# An Antibody Fv Against an Archaeal DUF5678 Protein

The binder covers a largely helical surface of a DUF5678 domain-containing protein from a Candidatus Bathyarchaeota archaeon. Near the target's N-terminus, aromatic and acidic side chains lie together along a helical face. Beside it, strand and helix residues form a more hydrophobic patch.

Target sequence: MQSEYLAMFDDHEQNWAWFKKNYQQLLKKFNREYVAIYQRKVVDHDKDLSHLAKRVRANYPSNRVLVEYVTSEKIVLVL

Starting Fv: VH: EVKLVESGGGLVQPGGSLKLSCATSGFTFGFSFLYWVRQNSEKRLEWVAFIEVLWGDTFYADIVKGRFTISRDNAKNTLYLQMSRLKSEDTAMYYCTRLVYIFLPNSPIHNVLADWGQGTLVTVSA VL: DIQMTQTTSSLSASLGDRVTISCRASQDFKNRVNWYQQKPDGTVKLLIFYASNLQSGVPSRFSGSGSGTDYSLTISNLEQEDIATYFCQQLVRGIVTFGGGTKLEIL

The two are predicted to dock like this:
């Protein structure tokens, strides 16, 4: 069992829950950008995913970082 | 519309190799968790492998570890399963499926396998 | 060791009936139990998530219930299109475990 990867899924779920809860505030700051979320905080952002991913790999344990796109066009997900 | 289309199944002898493909569309491939799930002749469903596409982390069920490799091609939005040293117990219908997080206000986050392909049949027989 | 057990492998019922399919988890997954329908052609779709929430587009005659280790799927007013095999499933930290399935036949 890859137990360290299982713990990383827990972080992913917490970051995703945080992202969804704070989406409206994130939209005001980062519309049409990618945001990198680590430990329930935005730690970096960029309009270019490749540049953002490169910095995240360099500065964070990347598999514990959630990257999401923020846009006013985002639709409510499956209920 | 989300689509997942598996291909590459067929008849193979024990000890042989086979590479499955899953062509995808209708969702952001780069942010996905993608699975191979198989259904054996007894109709039991079991997960085989999954990949977190953005960072490339891969995970395997113990029974396939060391024999199967999950991979992807981001330019083609395609998931792969390279199968080697195949055994009769690997005979199954292989499904490609997508993990989705479901968020409802004031509820815990839920994980589901929301989108499924039609499957591709692998038969391992002497 | 994680197991999901559906002790009834096959169930027969008549159109219009109410049927209940049971699932027992080997441990308390805190309602992280989903239900899937597999049609005879092999098509799989999500019906119920988090024990009792109906997936979008699924008819309201489907419902889920349970807690702890015991979960149920109920189909009211059974229709011909409900001929299928039904699987319960847990997903925790990326690890997926399915029940053995319950095949529903209509007399």
């Amino acid at each position: 069992m890859q137990s360290e990867y299982l713990a990383m899924f827990d972080d992913h779920e917490q970051n995703w829950a945080w992202f969804k809860k704070n989406y409206q505030q994130l939209l005001k700051k980062f519309n049409r950008e990618y945001v990198a979320i680590y430990q329930r905080k935005v730690v970096d952002h960029d309009k270019d995913l490749s540049h953002l991913a490169k910095r995240v790999r360099a500065n964070y344990p990347s598999n514990r970082v959630l990257v999401e796109y923020v846009t006013s066009e985002k639709i409510v997900l499956v209920l | 519309e989300v689509k997942l289309v598996e291909s590459g199944g067929g008849l193979v002898q024990p000890g042989g190799s086979l590479k499955l493909s899953c062509a995808t569309s209708g969702f952001t491939f780069g942010f996905s968790f993608l699975y191979w799930v198989r259904q054996n002749s007894e109709k039991r469903l079991e997960w085989v492998a999954f990949i977190e596409v953005l960072w490339g982390d891969t995970f395997y069920a113990d029974i396939v570890k060391g024999r199967f490799t999950i991979s992807r091609d981001n330019a083609k939005n395609t998931l792969y399963l390279q199968m080697s040293r195949l055994k009769s117990e690997d005979t199954a219908m292989y499904y490609c499926t997508r993990l989705v997080y479901i968020f409802l206000p004031n509820s815990p986050i839920h994980n589901v396998l929301a989108d499924w392909g039609q499957g591709t049949l692998v038969t391992v027989s002497a | 060791d994680i197991q999901m057990t559906q002790t009834t492998s096959s169930l027969s019922a008549s159109l219009g009936d109410r049927v209940t399919i049971s699932c027992r988890a080997s441990q308390d997954f805190k309602n992280r139990v989903n239900w899937y329908q597999q049609k005879p052609d092999g098509t799989v779709k999500l019906l119920i998530f988090y024990a009792s929430n109906l997936q979008s587009g699924v008819p309201s005659r489907f419902s889920g219930s349970g807690s702890g280790t015991d979960y149920s799927l109920t189909i009211s007013n059974l229709e011909q299109e409900d001929i299928a095999t039904y699987f319960c499933q847990q997903l925790v930290r990326g690890i997926v475990t399915f029940g053995g399935g319950t095949k529903l036949e209509i007399l």

Binder residues carry H: for the heavy chain or L: for the light chain, and target residues have no prefix. Numbering is sequential along each chain. At each step, a script edits the baseline, the best design so far. All structures here are computer models, and every effect on binding is predicted from them, not measured.

## 1. H:I109V and H:N111R

With H:I109V and H:N111R, the binder ends up with worse predicted binding. In the baseline, H:I109 of CDR-H3 rests against W16 and A17, while H:N111 hydrogen-bonds to E13. The variant cannot be placed reliably on the target, and this step does not separate the effects of its edits. The baseline stays.

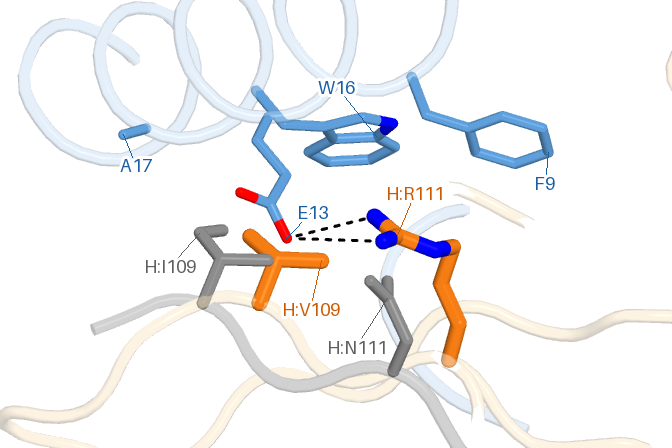
H:I109V and H:N111R near F9, E13, W16 and A17, with old side chains in gray, new ones in orange and target residues in blue. Dashes in these pictures mark polar contacts in a single prediction; only those that persist from model to model count as bonds in the text.

## 2. H:D57Q and H:F103N

Against the target, the form with H:D57Q and H:F103N is predicted to perform on a par with the baseline. H:D57 only grazes N63, whereas the longer glutamine lies against it and forms a hydrogen bond. H:N103 keeps the phenylalanine's contact with K20 but loses W16, and the binder shifts position. Gain and loss may offset each other. Neither edit is kept.

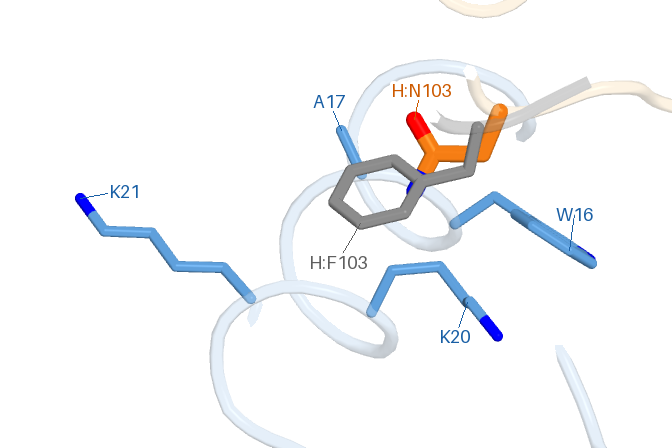
H:F103N beside W16, A17, K20 and K21.

## 3. H:N111R

Once H:N111R is made alone, the modelled interaction is undermined, and the edit is dropped. The hydrogen bond to E13 becomes a salt bridge, H:V100 reaches V78, and backbone hydrogen bonds link H:L54 to R57 and H:L104 to K20. These apparent gains do not explain the result. Accommodating a long, charged side chain and stripping away its water may cost more than the ion pair returns.

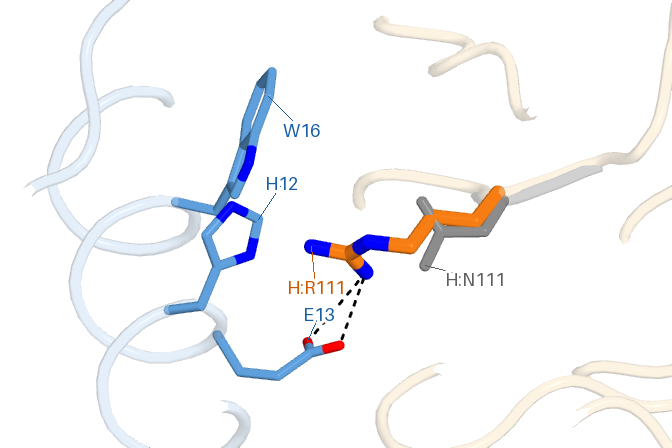
H:N111R near H12, E13 and W16, with the old binder laid onto the new pose.

## 4. H:F50Y and L:S56R

As for H:F50Y with L:S56R, predicted binding ends up far worse. H:F50 in CDR-H2 normally meets F9, while L:S56 has no lasting target contact. No dependable bound arrangement emerges for the variant. An added hydroxyl could be hard to accommodate beside F9, but the light-chain edit may also contribute. Both are discarded.

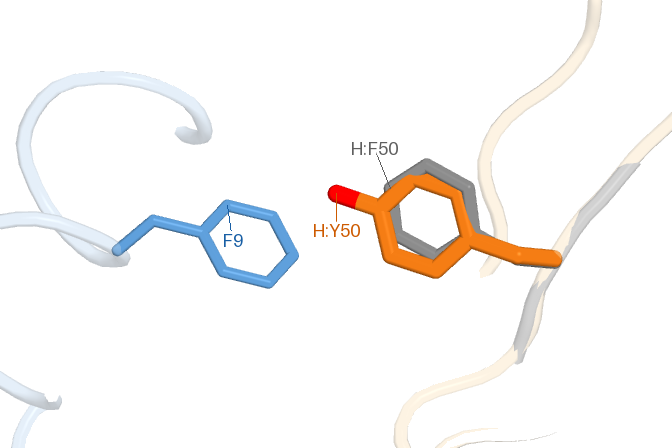
H:F50Y beside F9, with the variant laid onto the earlier pose.

## 5. L:L54H

The L:L54H form is expected to perform about as well as the baseline. Neither leucine nor histidine at this CDR-L2 position engages the target steadily, which probably explains the tolerance. A hydrogen bond appears elsewhere, between H:Y101 and H12, without evident benefit. The baseline is unchanged.

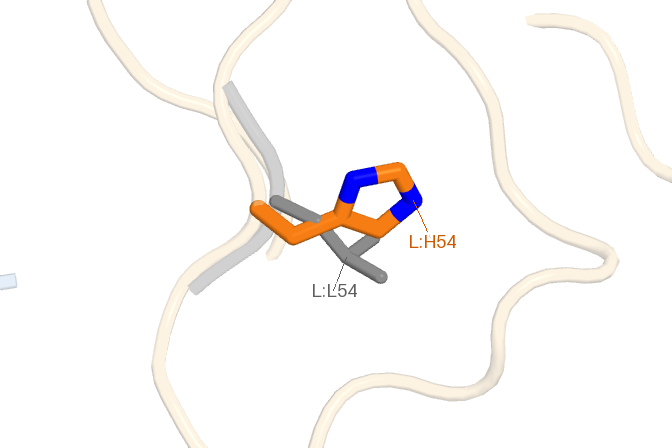
L:L54H, with the old binder laid onto the new pose and no target residue close enough to draw.

## 6. L:R93N

Once L:R93N is made, the predicted interaction is severely undermined. L:R93 in CDR-L3 lies against L6 and D10 and forms a salt bridge with the latter. Asparagine has neither its reach nor its charge, which may be why the model finds no convincing placement for the variant. Arginine stays.

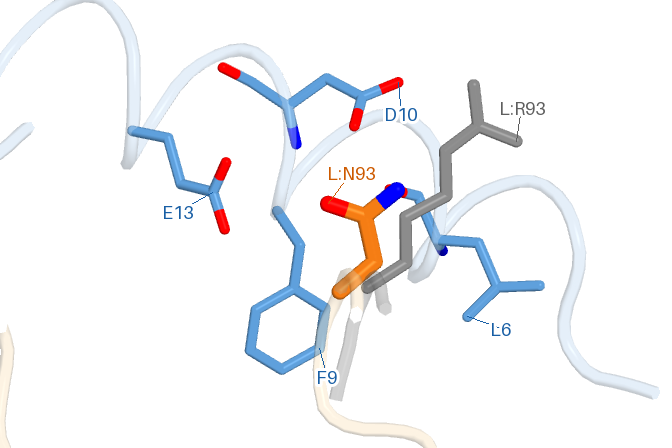
L:R93N near L6, F9, D10 and E13, with the variant laid onto the earlier pose.

## 7. H:W55R

With H:W55R, the binder is predicted to bind far worse. This CDR-H2 tryptophan nestles among A53, V56, R57, S62, N63 and V67, and hydrogen-bonds to the backbone of S62 and V65. The variant's contacts are uncertain. Arginine can donate hydrogen bonds, but it probably cannot replace the broad nonpolar ring, and it would bring positive charge near R57. The edit is rejected.

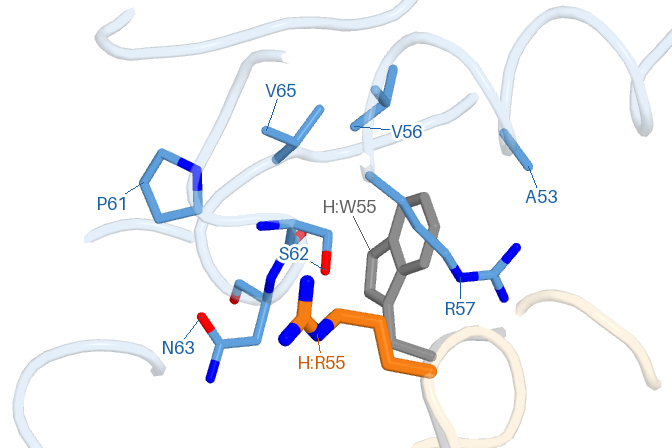
H:W55R among A53, V56, R57, S62, N63 and V65, with the variant laid onto the earlier pose.

## 8. L:R93I

Against the target, the L:R93I form performs far worse than the baseline in the prediction. Isoleucine could in principle offer L6 a nonpolar partner, but it cannot replace the salt bridge to D10. No well-defined complex results, suggesting that hydrophobicity alone is insufficient here. The baseline holds.

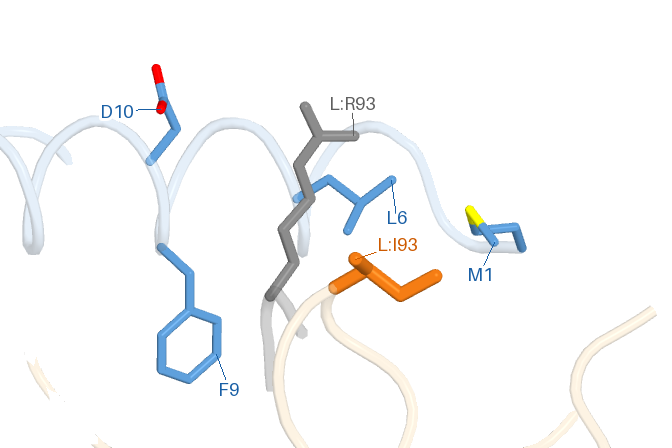
L:R93I with M1, L6, F9 and D10.

## 9. H:I109V

Once H:I109V is made alone, the computed interaction is strengthened, and this design becomes the baseline. Valine is smaller by a methylene group yet still touches W16 and A17. H:Y101 gains contact with E13, while L:R93 loses its close packing with D10 but retains the salt bridge. The smaller residue may let CDR-H3 settle more comfortably along the helix. In hindsight, H:N111R is the likely liability in step 1.

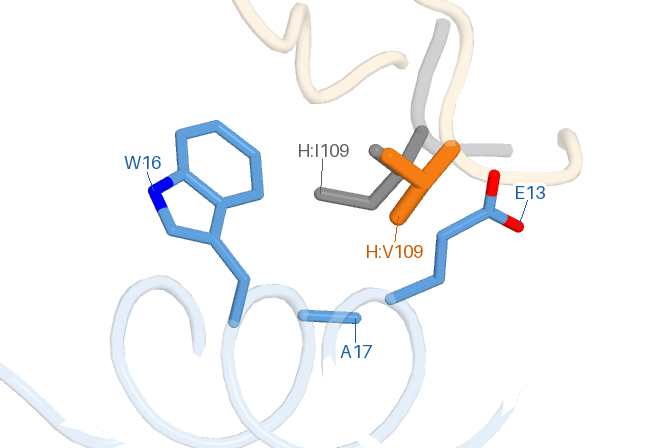
H:I109V beside E13, W16 and A17.

## 10. L:G94F

As for L:G94F, the binder ends up with weaker predicted binding. The CDR-L3 glycine only brushes F9, whereas phenylalanine presses against F9 and H12. The binder shifts, gaining a contact with E68 and backbone hydrogen bonds involving R57 and K20. However, H:W55 loses N63, H:Y101 loses E13 and H:V109 loses A17. The ring seems to make its contacts at the expense of the wider fit, and it is not kept.

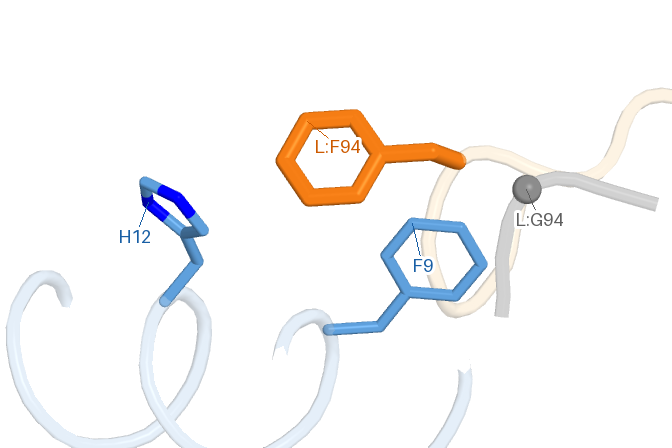
L:G94F beside F9 and H12.

## 11. L:G94R

The L:G94R form is predicted to perform far worse than the baseline and is set aside. The variant has no trustworthy bound structure to compare with glycine's light touch on F9. Since both an aromatic and a charged replacement fare poorly, the loop may depend on glycine's small size or backbone freedom.

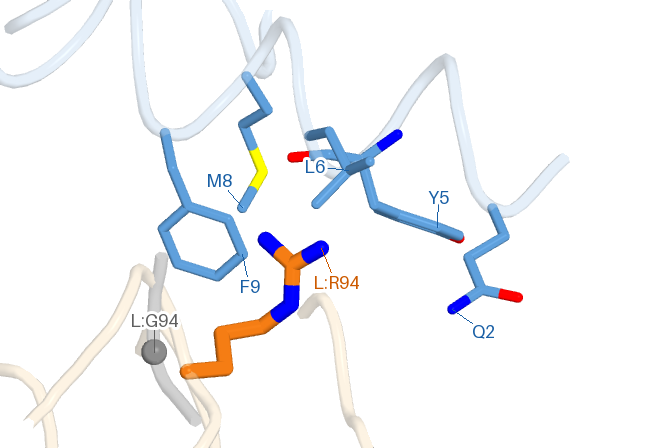
L:G94R near Q2, Y5, L6, M8 and F9, with the variant laid onto the earlier pose.

## 12. H:F33N

Once H:F33N is made, the modelled interaction is greatly weakened. H:F33 in CDR-H1 sits against the rings of F9 and H12, and with asparagine the binder's position becomes uncertain. A small polar amide presumably covers these rings poorly. Phenylalanine is retained.

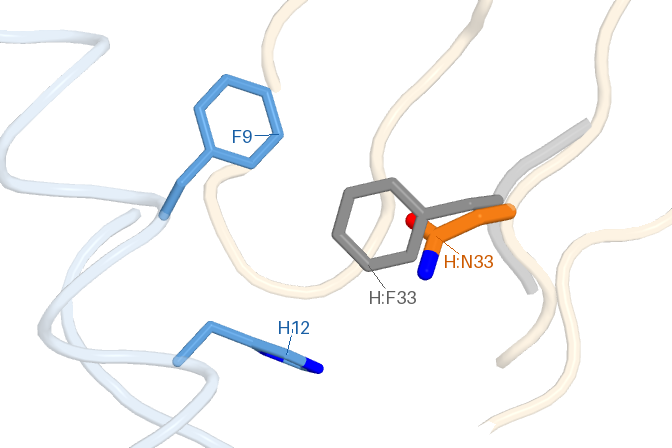
H:F33N beside F9 and H12, with the variant laid onto the earlier pose.

## 13. H:F59Y and H:F103H

With H:F59Y and H:F103H, expected binding ends up far worse. In the baseline, H:F59 of CDR-H2 contacts Y5, M8 and F9, and tyrosine gives up F9. In CDR-H3, H:H103 keeps W16 but loses K20. H:E52 gains a hydrogen bond to H12, while H:Y101 parts from H12 and H:W55 from N63. Thinner packing may account for the decline, although neither edit can be singled out. Both are dropped.

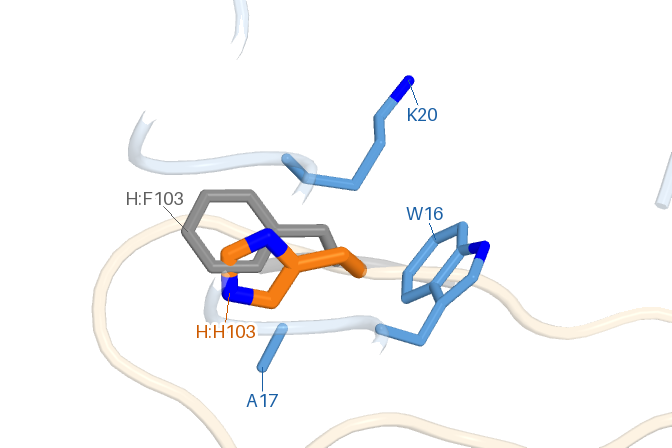
H:F103H near W16, A17 and K20.

## 14. H:V109I and L:R93Y

Against the target, the form with H:V109I and L:R93Y is computed to perform far worse than the baseline. The first edit undoes the gain beside W16 and A17. The second removes the arginine that now touches L6 and F9 and pairs with D10. The new contacts cannot be established, but earlier steps suggest that losing arginine is the larger cost. Neither edit carries forward.

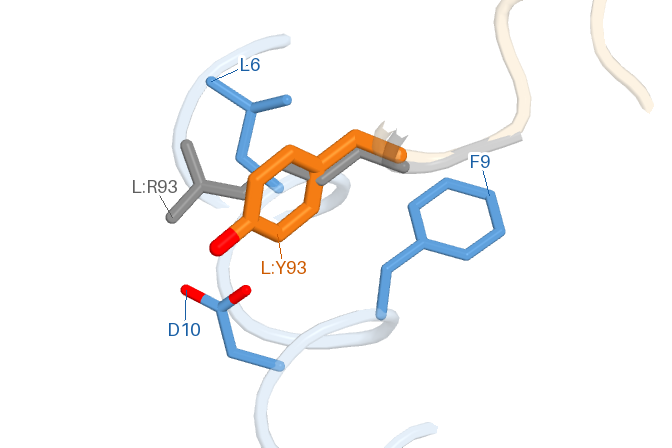
L:R93Y near L6, F9 and D10, with the variant laid onto the earlier pose.

## 15. L:R93H

Once L:R93H is made, the predicted interaction is sharply undermined. Histidine still reaches L6, but the F9 contact and D10 salt bridge disappear. Elsewhere, H:F103 loses W16 and H:Y101 gains a hydrogen bond to H12. Shorter than arginine and mostly neutral, histidine adds to the evidence that this position needs both reach and positive charge. The baseline remains.

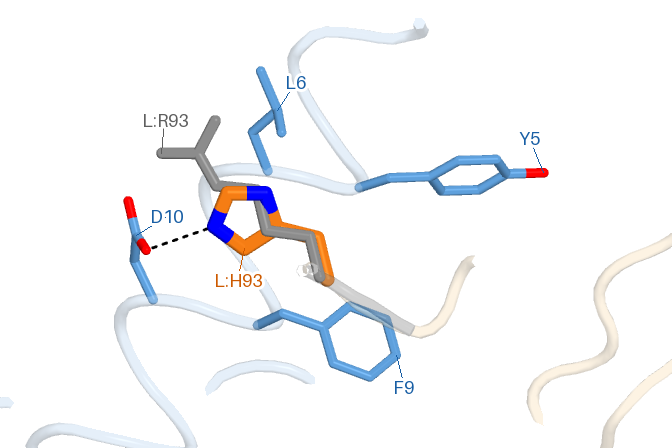
L:R93H with Y5, L6, F9 and D10.

## 16. H:F31L

As for H:F31L, the binder ends up with better predicted binding, and the edit joins the baseline. Leucine in CDR-H1 meets Y34, L49 and V67, just as phenylalanine does, and H:L54 gains a backbone hydrogen bond to R57. That bond also appears in poorer variants, so it is not a sufficient explanation. A smaller aliphatic side chain may simply fit this patch more easily.

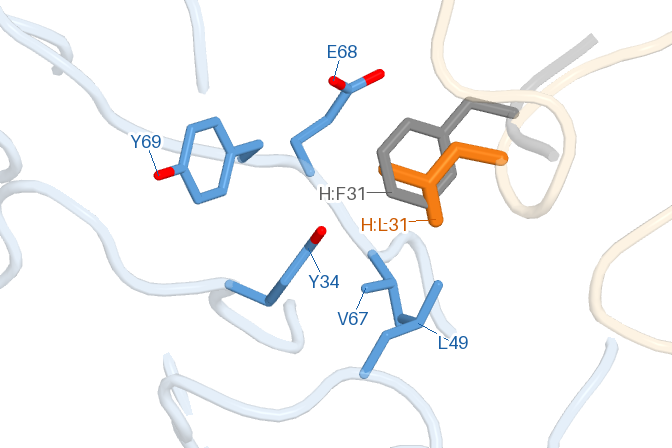
H:F31L among Y34, L49, V67, E68 and Y69.

## 17. H:E52H and H:F59A

The form with H:E52H and H:F59A is predicted to perform better than the baseline, and both edits are kept. H:E52 only skims M8 and H12, and histidine makes no persistent contact. H:A59 retains Y5 but releases M8 and F9. H:F50 and H:D57 now meet M8, and H:D57 hydrogen-bonds to N63, although L:R93 loses F9. Reduced bulk, altered charge or both may let neighbouring CDR-H2 residues approach the target, so the credit belongs to the pair.

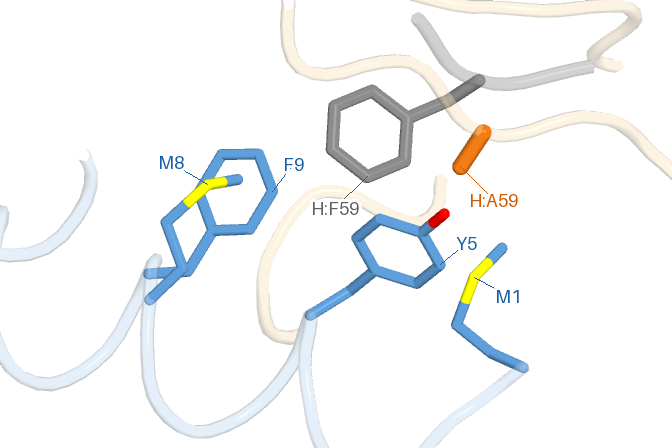
H:F59A near M1, Y5, M8 and F9.

## What the target asks of a binder

The best design comes from step 17 and carries H:F31L, H:E52H, H:F59A and H:I109V. It is predicted to bind far better than the starting Fv, with a confidently modelled interface.

Final Fv: VH: EVKLVESGGGLVQPGGSLKLSCATSGFTFGLSFLYWVRQNSEKRLEWVAFIHVLWGDTAYADIVKGRFTISRDNAKNTLYLQMSRLKSEDTAMYYCTRLVYIFLPNSPVHNVLADWGQGTLVTVSA VL: DIQMTQTTSSLSASLGDRVTISCRASQDFKNRVNWYQQKPDGTVKLLIFYASNLQSGVPSRFSGSGSGTDYSLTISNLEQEDIATYFCQQLVRGIVTFGGGTKLEIL

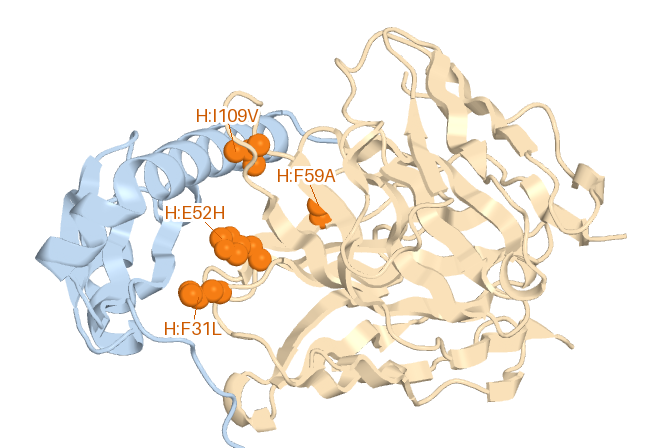
The whole final complex, with the target pale blue, the binder pale orange and side chains that differ from the start as orange spheres.

The predictions favor aromatic anchors: tryptophan at H:55 for the site around V56, S62 and V67, and phenylalanine at H:33 against F9 and H12. H:F50, H:Y101 and H:F103 extend the cover along the helix, although no step isolates their contributions.

The acidic residues call for different partners. Opposite D10, arginine at L:93 is favored over every replacement tried. Opposite E13, which pairs with L:R32 in the final model, neutral asparagine at H:111 is preferred to arginine.

Elsewhere the predictions favor modest size: leucine at H:31, valine at H:109, glycine at L:94, and alanine at H:59 when accompanied by histidine at H:52. They argue against making the aromatic anchors polar, removing the charge that faces D10, or adding bulk at L:94 or H:111, even when it brings new contacts.